The target was a GAF domain-containing protein from Rhodocytophaga. Its site combined a glutamate-rich loop with neighbouring helices bearing hydrophobic and polar side chains.

Target sequence: MQAIYSTGLLPSTFENLFNAGLAPKVLLEQLLPLIAEALQADRCFLYLRNPWKEKGRIEFCYCRNPAVPDVKEPERKNDTEELPLVDPLFAAALQTKPSIYIADVSTADPAMVNRNFEEKTFGHRALIHAPITENGQLWGILQPAIFGVAPRMDFRRSAVD

Starting antibody Fv: VH: QVQLVQSGAEVKKPGASVKVSCKASGYTFTNLRTNWVRQAPGQGLEWMGNIRPKDESTNYNEKFKNRVTMTRDTSTSTVYMELSSLRSEDTAVYYCARHEPAQGIYWGQGTLVTVSS VL: DIVMTQSPDSLAVSLGERATINCKSSQSLFHSRINLYSLTWYQQKPGQPPKLLIYWFDFLESGVPDRFSGSGSGTDFTLTISSLQAEDVAVYYCQNDNKKLQTFGGGTKVEIK

Folding the sequences together gives this model.
Amino acid sequence: MQAIYSTGLLPSTFENLFNAGLAPKVLLEQLLPLIAEALQADRCFLYLRNPWKEKGRIEFCYCRNPAVPDVKEPERKNDTEELPLVDPLFAAALQTKPSIYIADVSTADPAMVNRNFEEKTFGHRALIHAPITENGQLWGILQPAIFGVAPRMDFRRSAVD
Amino acid sequence: QVQLVQSGAEVKKPGASVKVSCKASGYTFTNLRTNWVRQAPGQGLEWMGNIRPKDESTNYNEKFKNRVTMTRDTSTSTVYMELSSLRSEDTAVYYCARHEPAQGIYWGQGTLVTVSS
Amino acid sequence: DIVMTQSPDSLAVSLGERATINCKSSQSLFHSRINLYSLTWYQQKPGQPPKLLIYWFDFLESGVPDRFSGSGSGTDFTLTISSLQAEDVAVYYCQNDNKKLQTFGGGTKVEIK
């Protein structure tokens, strides 16, 4: 969301997209690359759910390059009974708490981030966990993410590269 | 902070029923299931089933499906397990347990049910 | 139904030595919603309820010493106590922790040799 308000190029690019008369699904699909570019993210996905059926999935996933794993999911599954027990970010979103910014999964507070779950499921180093809520219900999560330089890489080496 | 407090020990005759309560004190998250697990003397753990307080939906171990009923009272943060047609083999300690996000799994103290003639 | 088979039934280990408990499931325990195995380990001492050690494969519960670890692949899982302490004498259970059907292993009694 910050992308729309943080650069002058983003408002016109987003305005052109919204004015194109696209079907809602196509619009969402094209929105993610724009968000990723604005935030300099390596991946941006949109999790969509039905709060009454208690089911959802990662519906759309933009990856900057093939090395970034595509996490789009093939089917909707229950997201209220198991997922909140292993994913504190998702649990907070179900309670309609505000967006959470994780600068580094590897050093984040374990009460806020289950590192094992994040590493096995997503592989990212930094993320914004941005709930999409309406009338007190969670309808989706927008998640731009950055994949860091491998932890084994020396900062001095990274600066040379 | 969250505790699960179960009802006291019971002695029953074969053919009777028992209803064990499990009350959460402090805090309850009604979206998550409460499981019932029993342990006969000197034996291992045996899952009986669970109940989701939000909608009272249940899953029962097939072994107990025709004899067990689980219910809840959300106003008192209490779940119940009733086992009917008791036999001597039902002599066990009955536990309730539940996951709480970010706080782990809480177990009740156990309720000894003795079935004897 | 999923059968959980623990081995050995009992284990005697000297203080400070490694203890290894195996658990085998009759089917994969992979849970696609959480992208983890739904395998959980408990410790139980006499007269006490079970105590959670590791849930969903290898997530160590808060306050559990780091000498406890979980590992495995497919249907074969292992609980390891890297350096057995006197307070680790207990019975250990593995569990398939699925909301629709939960199954416990038969238990492994760990004693000091």
């Amino acid at each position: 969301m910050q992308a729309i308000y943080s650069t002058g190029l983003l408002p016109s690019t987003f305005e052109n997209l919204f004015n194109a008369g696209l079907a809602p699904k196509v619009l969402l699909e094209q929105l993610l690359p724009l968000i990723a570019e604005a935030l300099q993210a390596d991946r941006c996905f949109l999790y969509l759910r039905n709060p009454w059926k208690e089911k959802g999935r990662i519906e759309f996933c933009y990856c900057r390059n093939p090395a970034v794993p595509d996490v789009k999911e093939p089917e909707r599954k229950n997201d209220t009974e198991e997922l909140p027990l292993v994913d504190p970010l998702f649990a907070a979103a179900l309670q309609t708490k505000p967006s959470i910014y994780i600068a580094d999964v590897s050093t984040a507070d374990p009460a806020m981030v289950n590192r094992n779950f994040e590493e096995k499921t997503f592989g990212h180093r930094a993320l914004i966990h941005a709930p999409i809520t309406e009338n007190g219900q969670l309808w989706g999560i927008l998640q731009p993410a950055i994949f860091g330089v491998a932890p084994r890489m020396d900062f001095r080496r990274s600066a040379v590269d | 902070q969250v505790q699960l407090v179960q009802s006291g020990a019971e002695v029953k005759k074969p053919g009777a029923s028992v209803k064990v309560s499990c009350k959460a004190s402090g805090y309850t998250f009604t979206n998550l299931r409460t499981n019932w697990v029993r342990q006969a003397p000197g034996q291992g753990l045996e899952w009986m089933g669970n109940i989701r307080p939000k909608d009272e939906s249940t899953n029962y171990n097939e072994k107990f499906k025709n004899r067990v009923t689980m219910t809840r009272d959300t106003s008192t943060s209490t779940v119940y397990m009733e086992l009917s047609s008791l036999r001597s083999e039902d002599t066990a300690v009955y536990y309730c347990a539940r996951h709480e996000p970010a706080q782990g799994i809480y177990w009740g103290q156990g309720t000894l049910v003795t079935v004897s003639s | 139904d999923i059968v959980m088979t623990q081995s050995p039934d009992s284990l005697a280990v000297s203080l400070g030595e490694r203890a290894t408990i195996n658990c085998k499931s009759s089917q994969s325990l992979f849970h696609s919603r959480i992208n983890l195995y739904s395998l959980t380990w408990y410790q139980q001492k006499p007269g006490q309820p079970p105590k959670l050690l590791i849930y969903w494969f290898d997530f160590l519960e808060s306050g559990v010493p780091d000498r406890f670890s979980g590992s495995g692949s497919g249907t074969d899982f292992t609980l390891t106590i890297s350096s057995l302490q006197a307070e680790d004498v207990a019975v250990y259970y593995c569990q398939n922790d699925n909301k629709k059907l939960q199954t416990f292993g038969g238990g492994t009694k760990v004693e000091i040799k």

All structures and binding outcomes described here were predicted computationally rather than measured. Numbering runs sequentially along each chain. Binder residues are marked HC (heavy chain) or LC (light chain), and unmarked residues belong to the target.

In the starting model, HC R33 and LC K99 formed salt bridges with the acidic loop at E81, and LC K99 also paired with E82. HC R52 and HC K54 engaged E54, while HC L32, LC I34 and LC W56 covered the hydrophobic patch at L85 and V86.

## Design 1

LC Y55->R replaced a framework tyrosine that grazed L85 and V86. Predicted binding improved, and this design became the template, the basis for subsequent edits. The arginine only brushed L85, and HC P101 lost its contact with that leucine, so the contacts did not explain the gain.

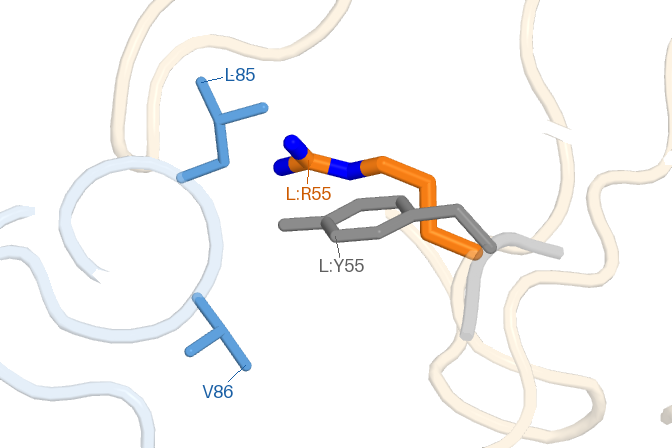
LC Y55->R near L85 and V86, with the old side chain gray, the new one orange and target residues blue. These views use one predicted model apiece and draw its polar contacts as dashes; some don't hold up in repeat predictions, and the text doesn't count them.

## Design 2

LC R33->Y replaced a CDR-L1 arginine that formed a salt bridge with E73, hydrogen-bonded to the G56 and K77 backbones, and lay against K77 and L83. The variant's computed affinity was lower than the template's. Tyrosine still met K77 and bonded to the N78 backbone, but apparently did not make up for the arginine's other interactions.

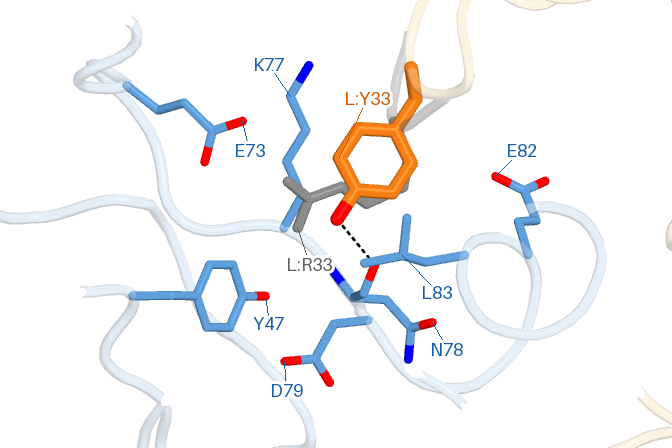
LC R33->Y with target E73, K77, N78 and L83.

## Design 3

LC S32->N altered a serine hydrogen-bonded to K77, and LC F59->A removed a CDR-L2 ring resting on N114, N116 and F117. The pair seemed to leave predicted affinity intact, and the template was retained. Asparagine preserved the hydrogen bond, whereas alanine made no lasting contact, suggesting that the ring was dispensable in this setting.

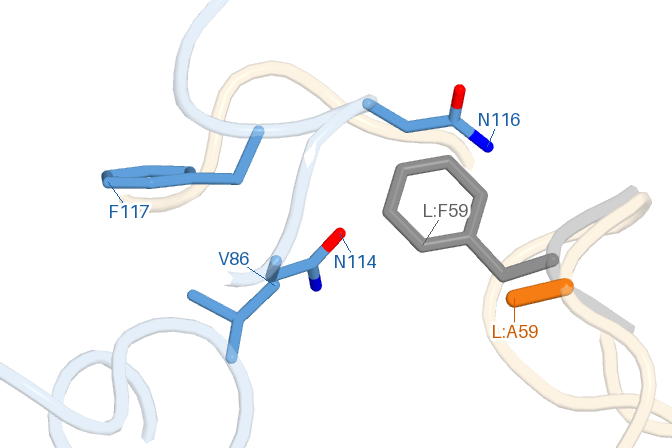
LC F59->A with target N114, N116 and F117.

## Design 4

HC P101->L changed a CDR-H3 proline lying against P84 and A91. With it in place, the binder was expected to bind about as well, and the edit was not adopted. Leucine met Q95 instead, and HC A102 gained a backbone hydrogen bond with P84, perhaps offsetting lost salt bridges to E73 and E82.

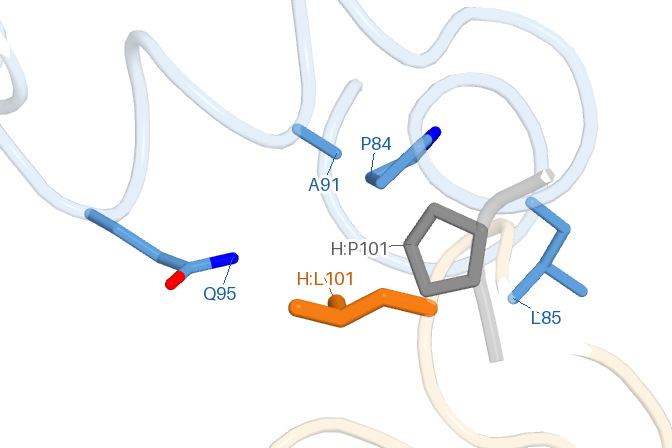
HC P101->L with target P84, A91 and Q95.

## Design 5

HC R52->Y replaced a CDR-H2 arginine engaging E54, T80 and E81, while LC R33->V replaced the partner of E73 and K77. Modelled binding deteriorated. Tyrosine hydrogen-bonded to E54 and still touched E81, but valine merely skimmed E82. Both positions gave up salt bridges, and either could have contributed.

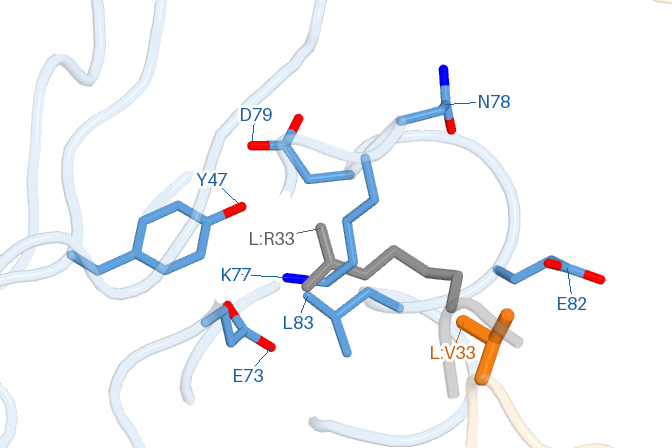
LC R33->V with target E73, K77, E82 and L83.

## Design 6

HC K54->H changed a lysine paired with E54, and LC L36->E changed a CDR-L1 leucine nestled against F117 and K120. Predicted affinity was far lower than the template's. The complex could not be modelled reliably, leaving the new contacts unknown. A weakened charge pair and a carboxylate beside an aromatic ring were both possible causes.

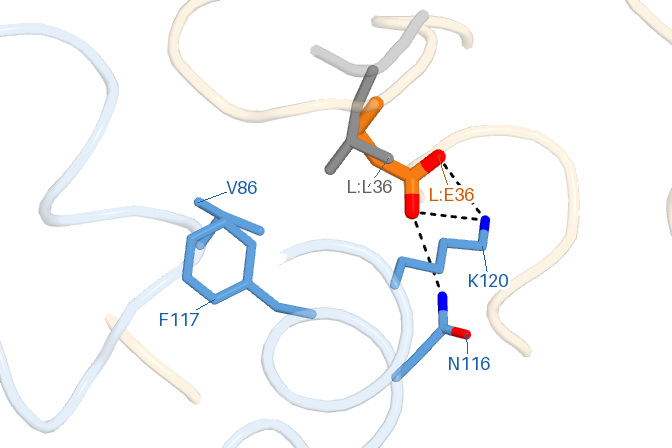
LC L36->E with target V86, F117 and K120.

## Design 7

LC R33->A truncated the arginine reaching G56, E73, K77 and L83, and LC F59->I replaced the ring on N114, N116 and F117. Together they appeared to diminish computed affinity. Alanine scarcely reached K77, and isoleucine retained only N116. Since design 3 had tolerated removal of the ring, loss of the arginine was the likelier cause.

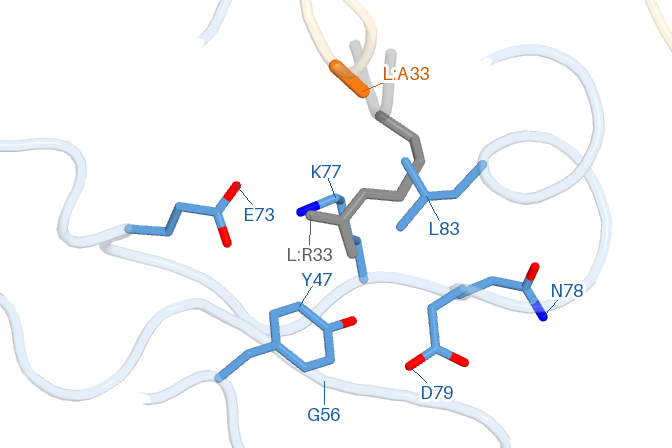
LC R33->A with target G56, E73, K77 and L83.

## Design 8

HC R52->I replaced the arginine that paired with E54, hydrogen-bonded to T80 and leaned on E81. The binder was predicted to bind much as before, and the template stood. Isoleucine found no stable partner, HC K54 lost E54, and HC R33 switched from E81 to E82. The salt bridges to E54 therefore seemed expendable.

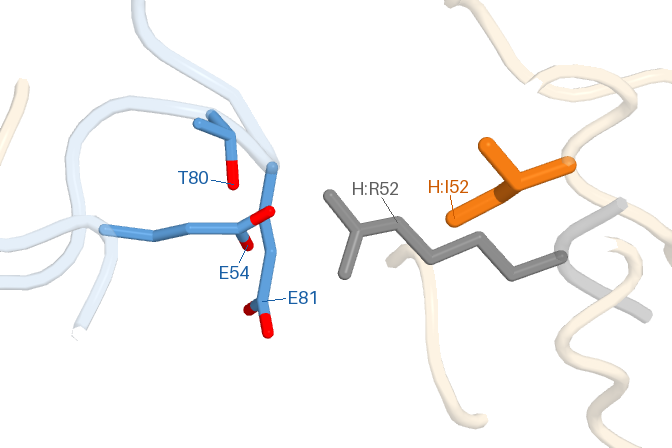
HC R52->I with target E54, T80 and E81.

## Design 9

LC R33->Q put a neutral amide in place of the arginine bonded to E73 and the G56 and K77 backbones. Predicted binding weakened. Glutamine kept only the packing against K77, and LC W56 lost contact with L85. As with tyrosine, the arginine's polar bonds seemed to have been surrendered without adequate compensation.

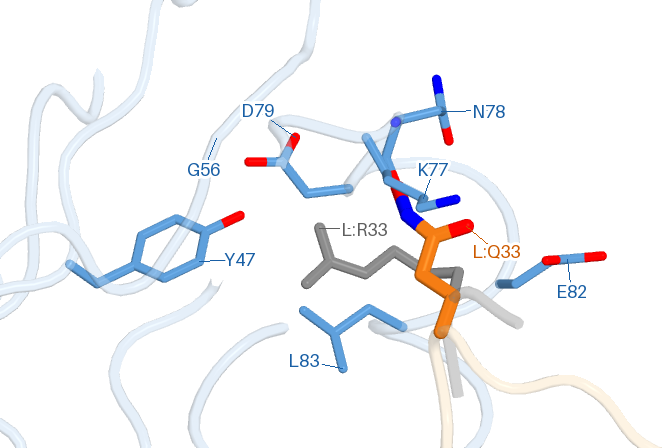
LC R33->Q with target G56, K77 and L83.

## Design 10

HC P101->L again replaced the proline on P84 and A91, now with LC I34->R at a CDR-L1 isoleucine seated against E82, L83 and V86. Computed affinity fell far below the template's. Leucine again met Q95, and arginine kept the isoleucine's neighbours without forming a salt bridge to E82. Because the HC edit alone had been neutral, the result implicated LC I34->R, whose long, charged side chain probably suited this partly hydrophobic spot poorly.

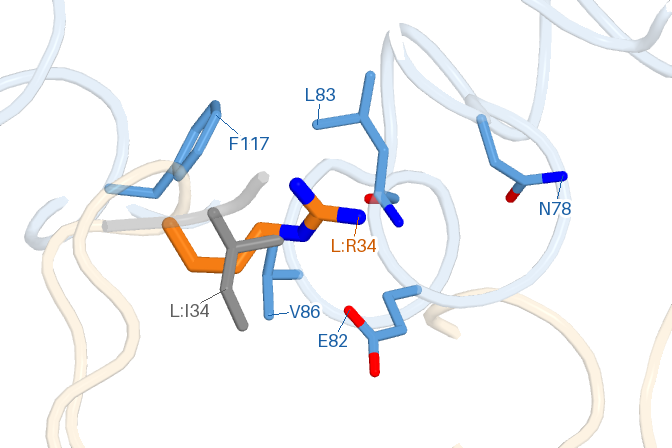
LC I34->R with target E82, L83 and V86.

## Design 11

HC R33->F replaced the CDR-H1 arginine paired with E81, and LC F59->A removed the ring on N114, N116 and F117. The combination sharply diminished predicted affinity. Neither new residue held a contact with the target. The alanine had been tolerated in design 3, so the likelier cause was loss of the HC charge facing the acidic loop, although that edit was not tested alone.

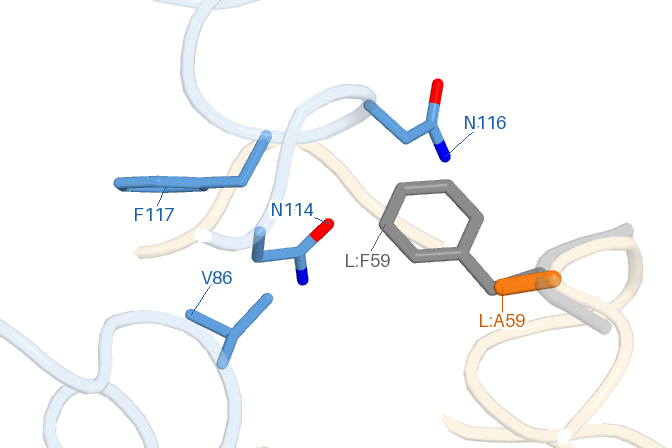
LC F59->A with target V86, N114, N116 and F117.

## Design 12

HC H99->K changed a CDR-H3 histidine resting on L85, and LC R33->E reversed the charge of the arginine engaging E73 and K77. With both in place, the binder was expected to bind better, and it became the template. Lysine stayed on L85, glutamate lightly touched K77, N78, E82 and L83, and LC K99 traded its E82 salt bridge for a backbone hydrogen bond.

These contacts did not readily explain the gain. Lysine may have complemented the generally acidic site, or glutamate may have suited K77 as the uncharged replacements could not, but neither edit was isolated.

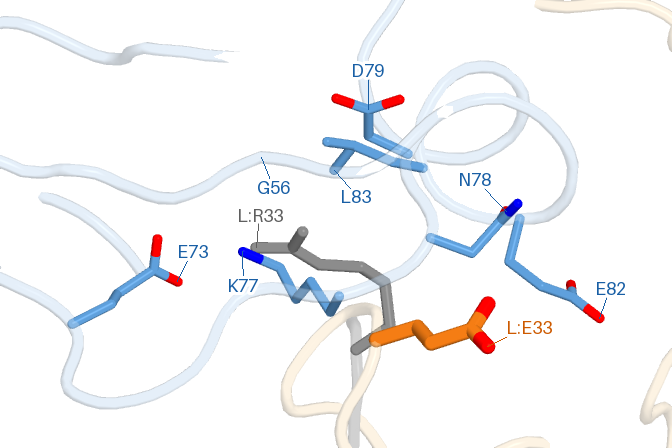
LC R33->E with target E73, K77, N78, E82 and L83.

## Design 13

LC F57->Q changed a CDR-L2 residue grazing K120. It was combined with LC K99->R, at a CDR-L3 lysine that paired with E81 and made a backbone hydrogen bond to E82. Modelled affinity was higher than the template's, and both edits were carried forward. Glutamine remained peripheral, while arginine kept the backbone bond and formed salt bridges with both glutamates. Its broad guanidinium group offered a plausible explanation, though the glutamine may also have contributed.

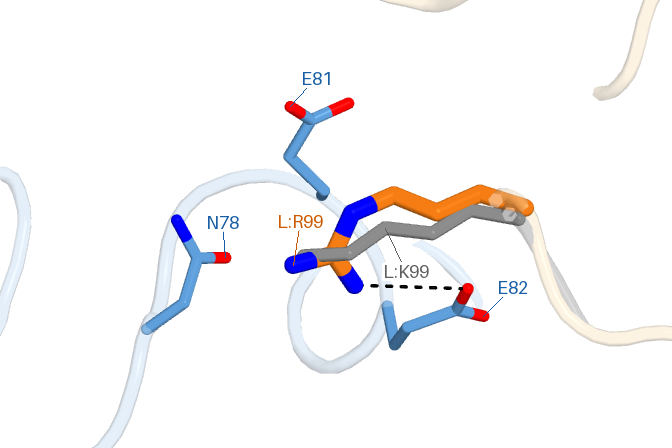
LC K99->R with target N78, E81 and E82.

## Design 14

LC L60->F altered a leucine in marginal contact with N116, and LC R99->F replaced the arginine bridging E81 and E82. The edits appeared to reduce predicted affinity. LC F60 made no persistent contact, and LC F99 kept the packing and backbone bond without the salt bridges. HC R52 and HC K54 also lost contacts. Packing alone seemed a poor substitute for charge at the acidic loop.

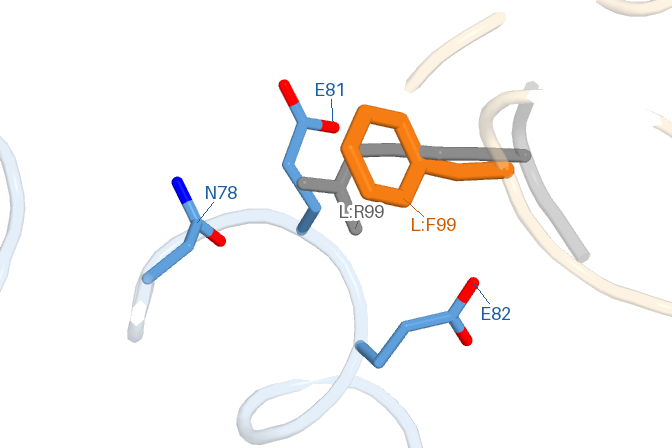
LC R99->F with target N78, E81 and E82.

## Design 15

HC K99->V replaced the lysine on L85, and LC F59->K replaced the ring that now lay against N114, N116, F117 and K120. Computed binding deteriorated. Valine still touched L85, but the new lysine only skimmed N114 and N116. The cost could have come from removing the HC charge, losing the ring's packing or placing a positive charge near K120.

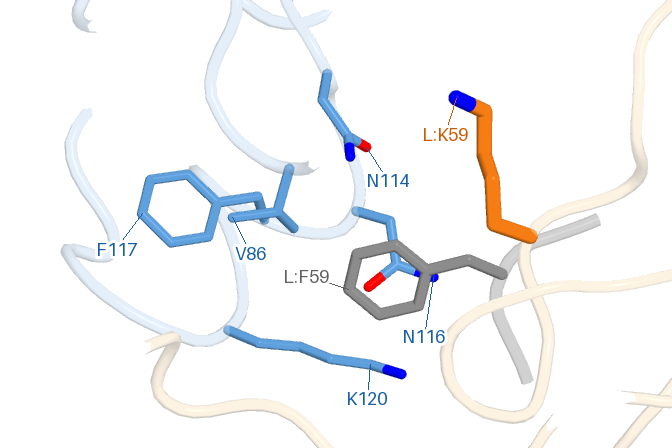
LC F59->K with target N114, N116, F117 and K120.

## Design 16

HC E100->Y changed a CDR-H3 glutamate at the edge of L85, and LC I34->W enlarged the isoleucine on E82, L83 and V86. The variant's predicted affinity was much lower than the template's. Tyrosine stayed marginal, whereas tryptophan kept the existing contacts, reached F117 and hydrogen-bonded to E82. However, HC L32, LC H31 and LC E33 all lost contacts, so the bulky ring may have displaced its neighbours, although an effect of the tyrosine could not be excluded.

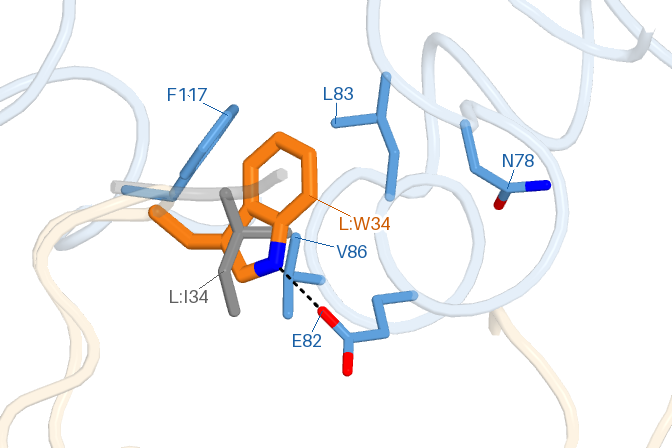
LC I34->W with target E82, L83, V86 and F117.

## Design 17

LC F59->G removed the side chain contacting N114, N116, F117 and K120, and LC R99->Y replaced the arginine paired with E81 and E82. The resulting binder was expected to bind less well. Glycine barely reached N116, and tyrosine, like phenylalanine before it, kept the packing and backbone bond but lost both salt bridges. The recurrence suggested a preference for positive charge there, though each aromatic had come with a second edit.

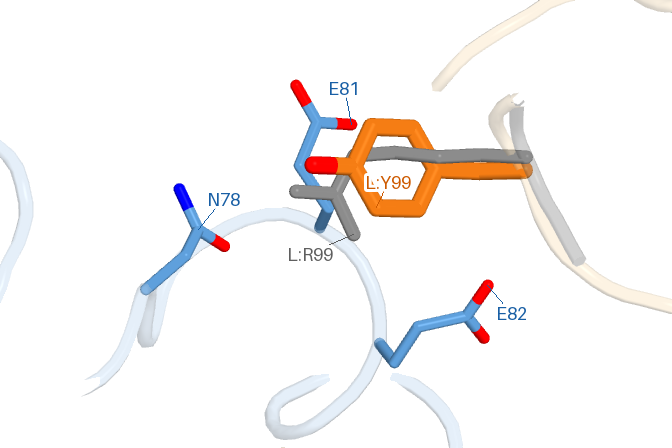
LC R99->Y with target N78, E81 and E82.

## The resulting interface

Design 13 was the best overall, with predicted binding far better than that of the starting Fv and a confidently modelled interface. It carried HC H99->K, LC R33->E, LC Y55->R, LC F57->Q and LC K99->R.

Final sequence: VH: QVQLVQSGAEVKKPGASVKVSCKASGYTFTNLRTNWVRQAPGQGLEWMGNIRPKDESTNYNEKFKNRVTMTRDTSTSTVYMELSSLRSEDTAVYYCARKEPAQGIYWGQGTLVTVSS VL: DIVMTQSPDSLAVSLGERATINCKSSQSLFHSEINLYSLTWYQQKPGQPPKLLIRWQDFLESGVPDRFSGSGSGTDFTLTISSLQAEDVAVYYCQNDNRKLQTFGGGTKVEIK

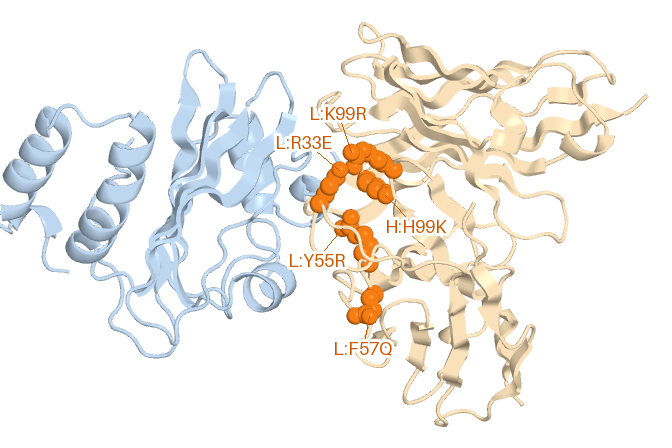
The final complex, with the target pale blue, the binder pale orange and side chains differing from the start shown as orange spheres.

Taken together, the predictions favoured positive charge against E81 and E82, supplied by HC R33 and LC R99, beside hydrophobic packing on L83, L85 and V86 from LC I34, LC W56 and HC L32. LC L36 and LC D58 extended the interface to F117 and K120, with an aliphatic and an acidic side chain respectively. They also favoured LC R55, for reasons the contacts left unclear, and HC K99 together with LC E33. Outside that pairing, LC R33 was preferred to every uncharged replacement tried. HC R52, HC P101 and LC S32 appeared more permissive, and LC F59 could be lost in at least one setting.

The predictions argued against aromatic replacements for HC R33 or LC R99, against a charged or bulky residue in place of LC I34, and against combining LC L36->E with HC K54->H, although most of this evidence came from paired edits. What they favoured for this target was arginine facing the paired glutamates and a compact, nonpolar fit on the adjoining helix.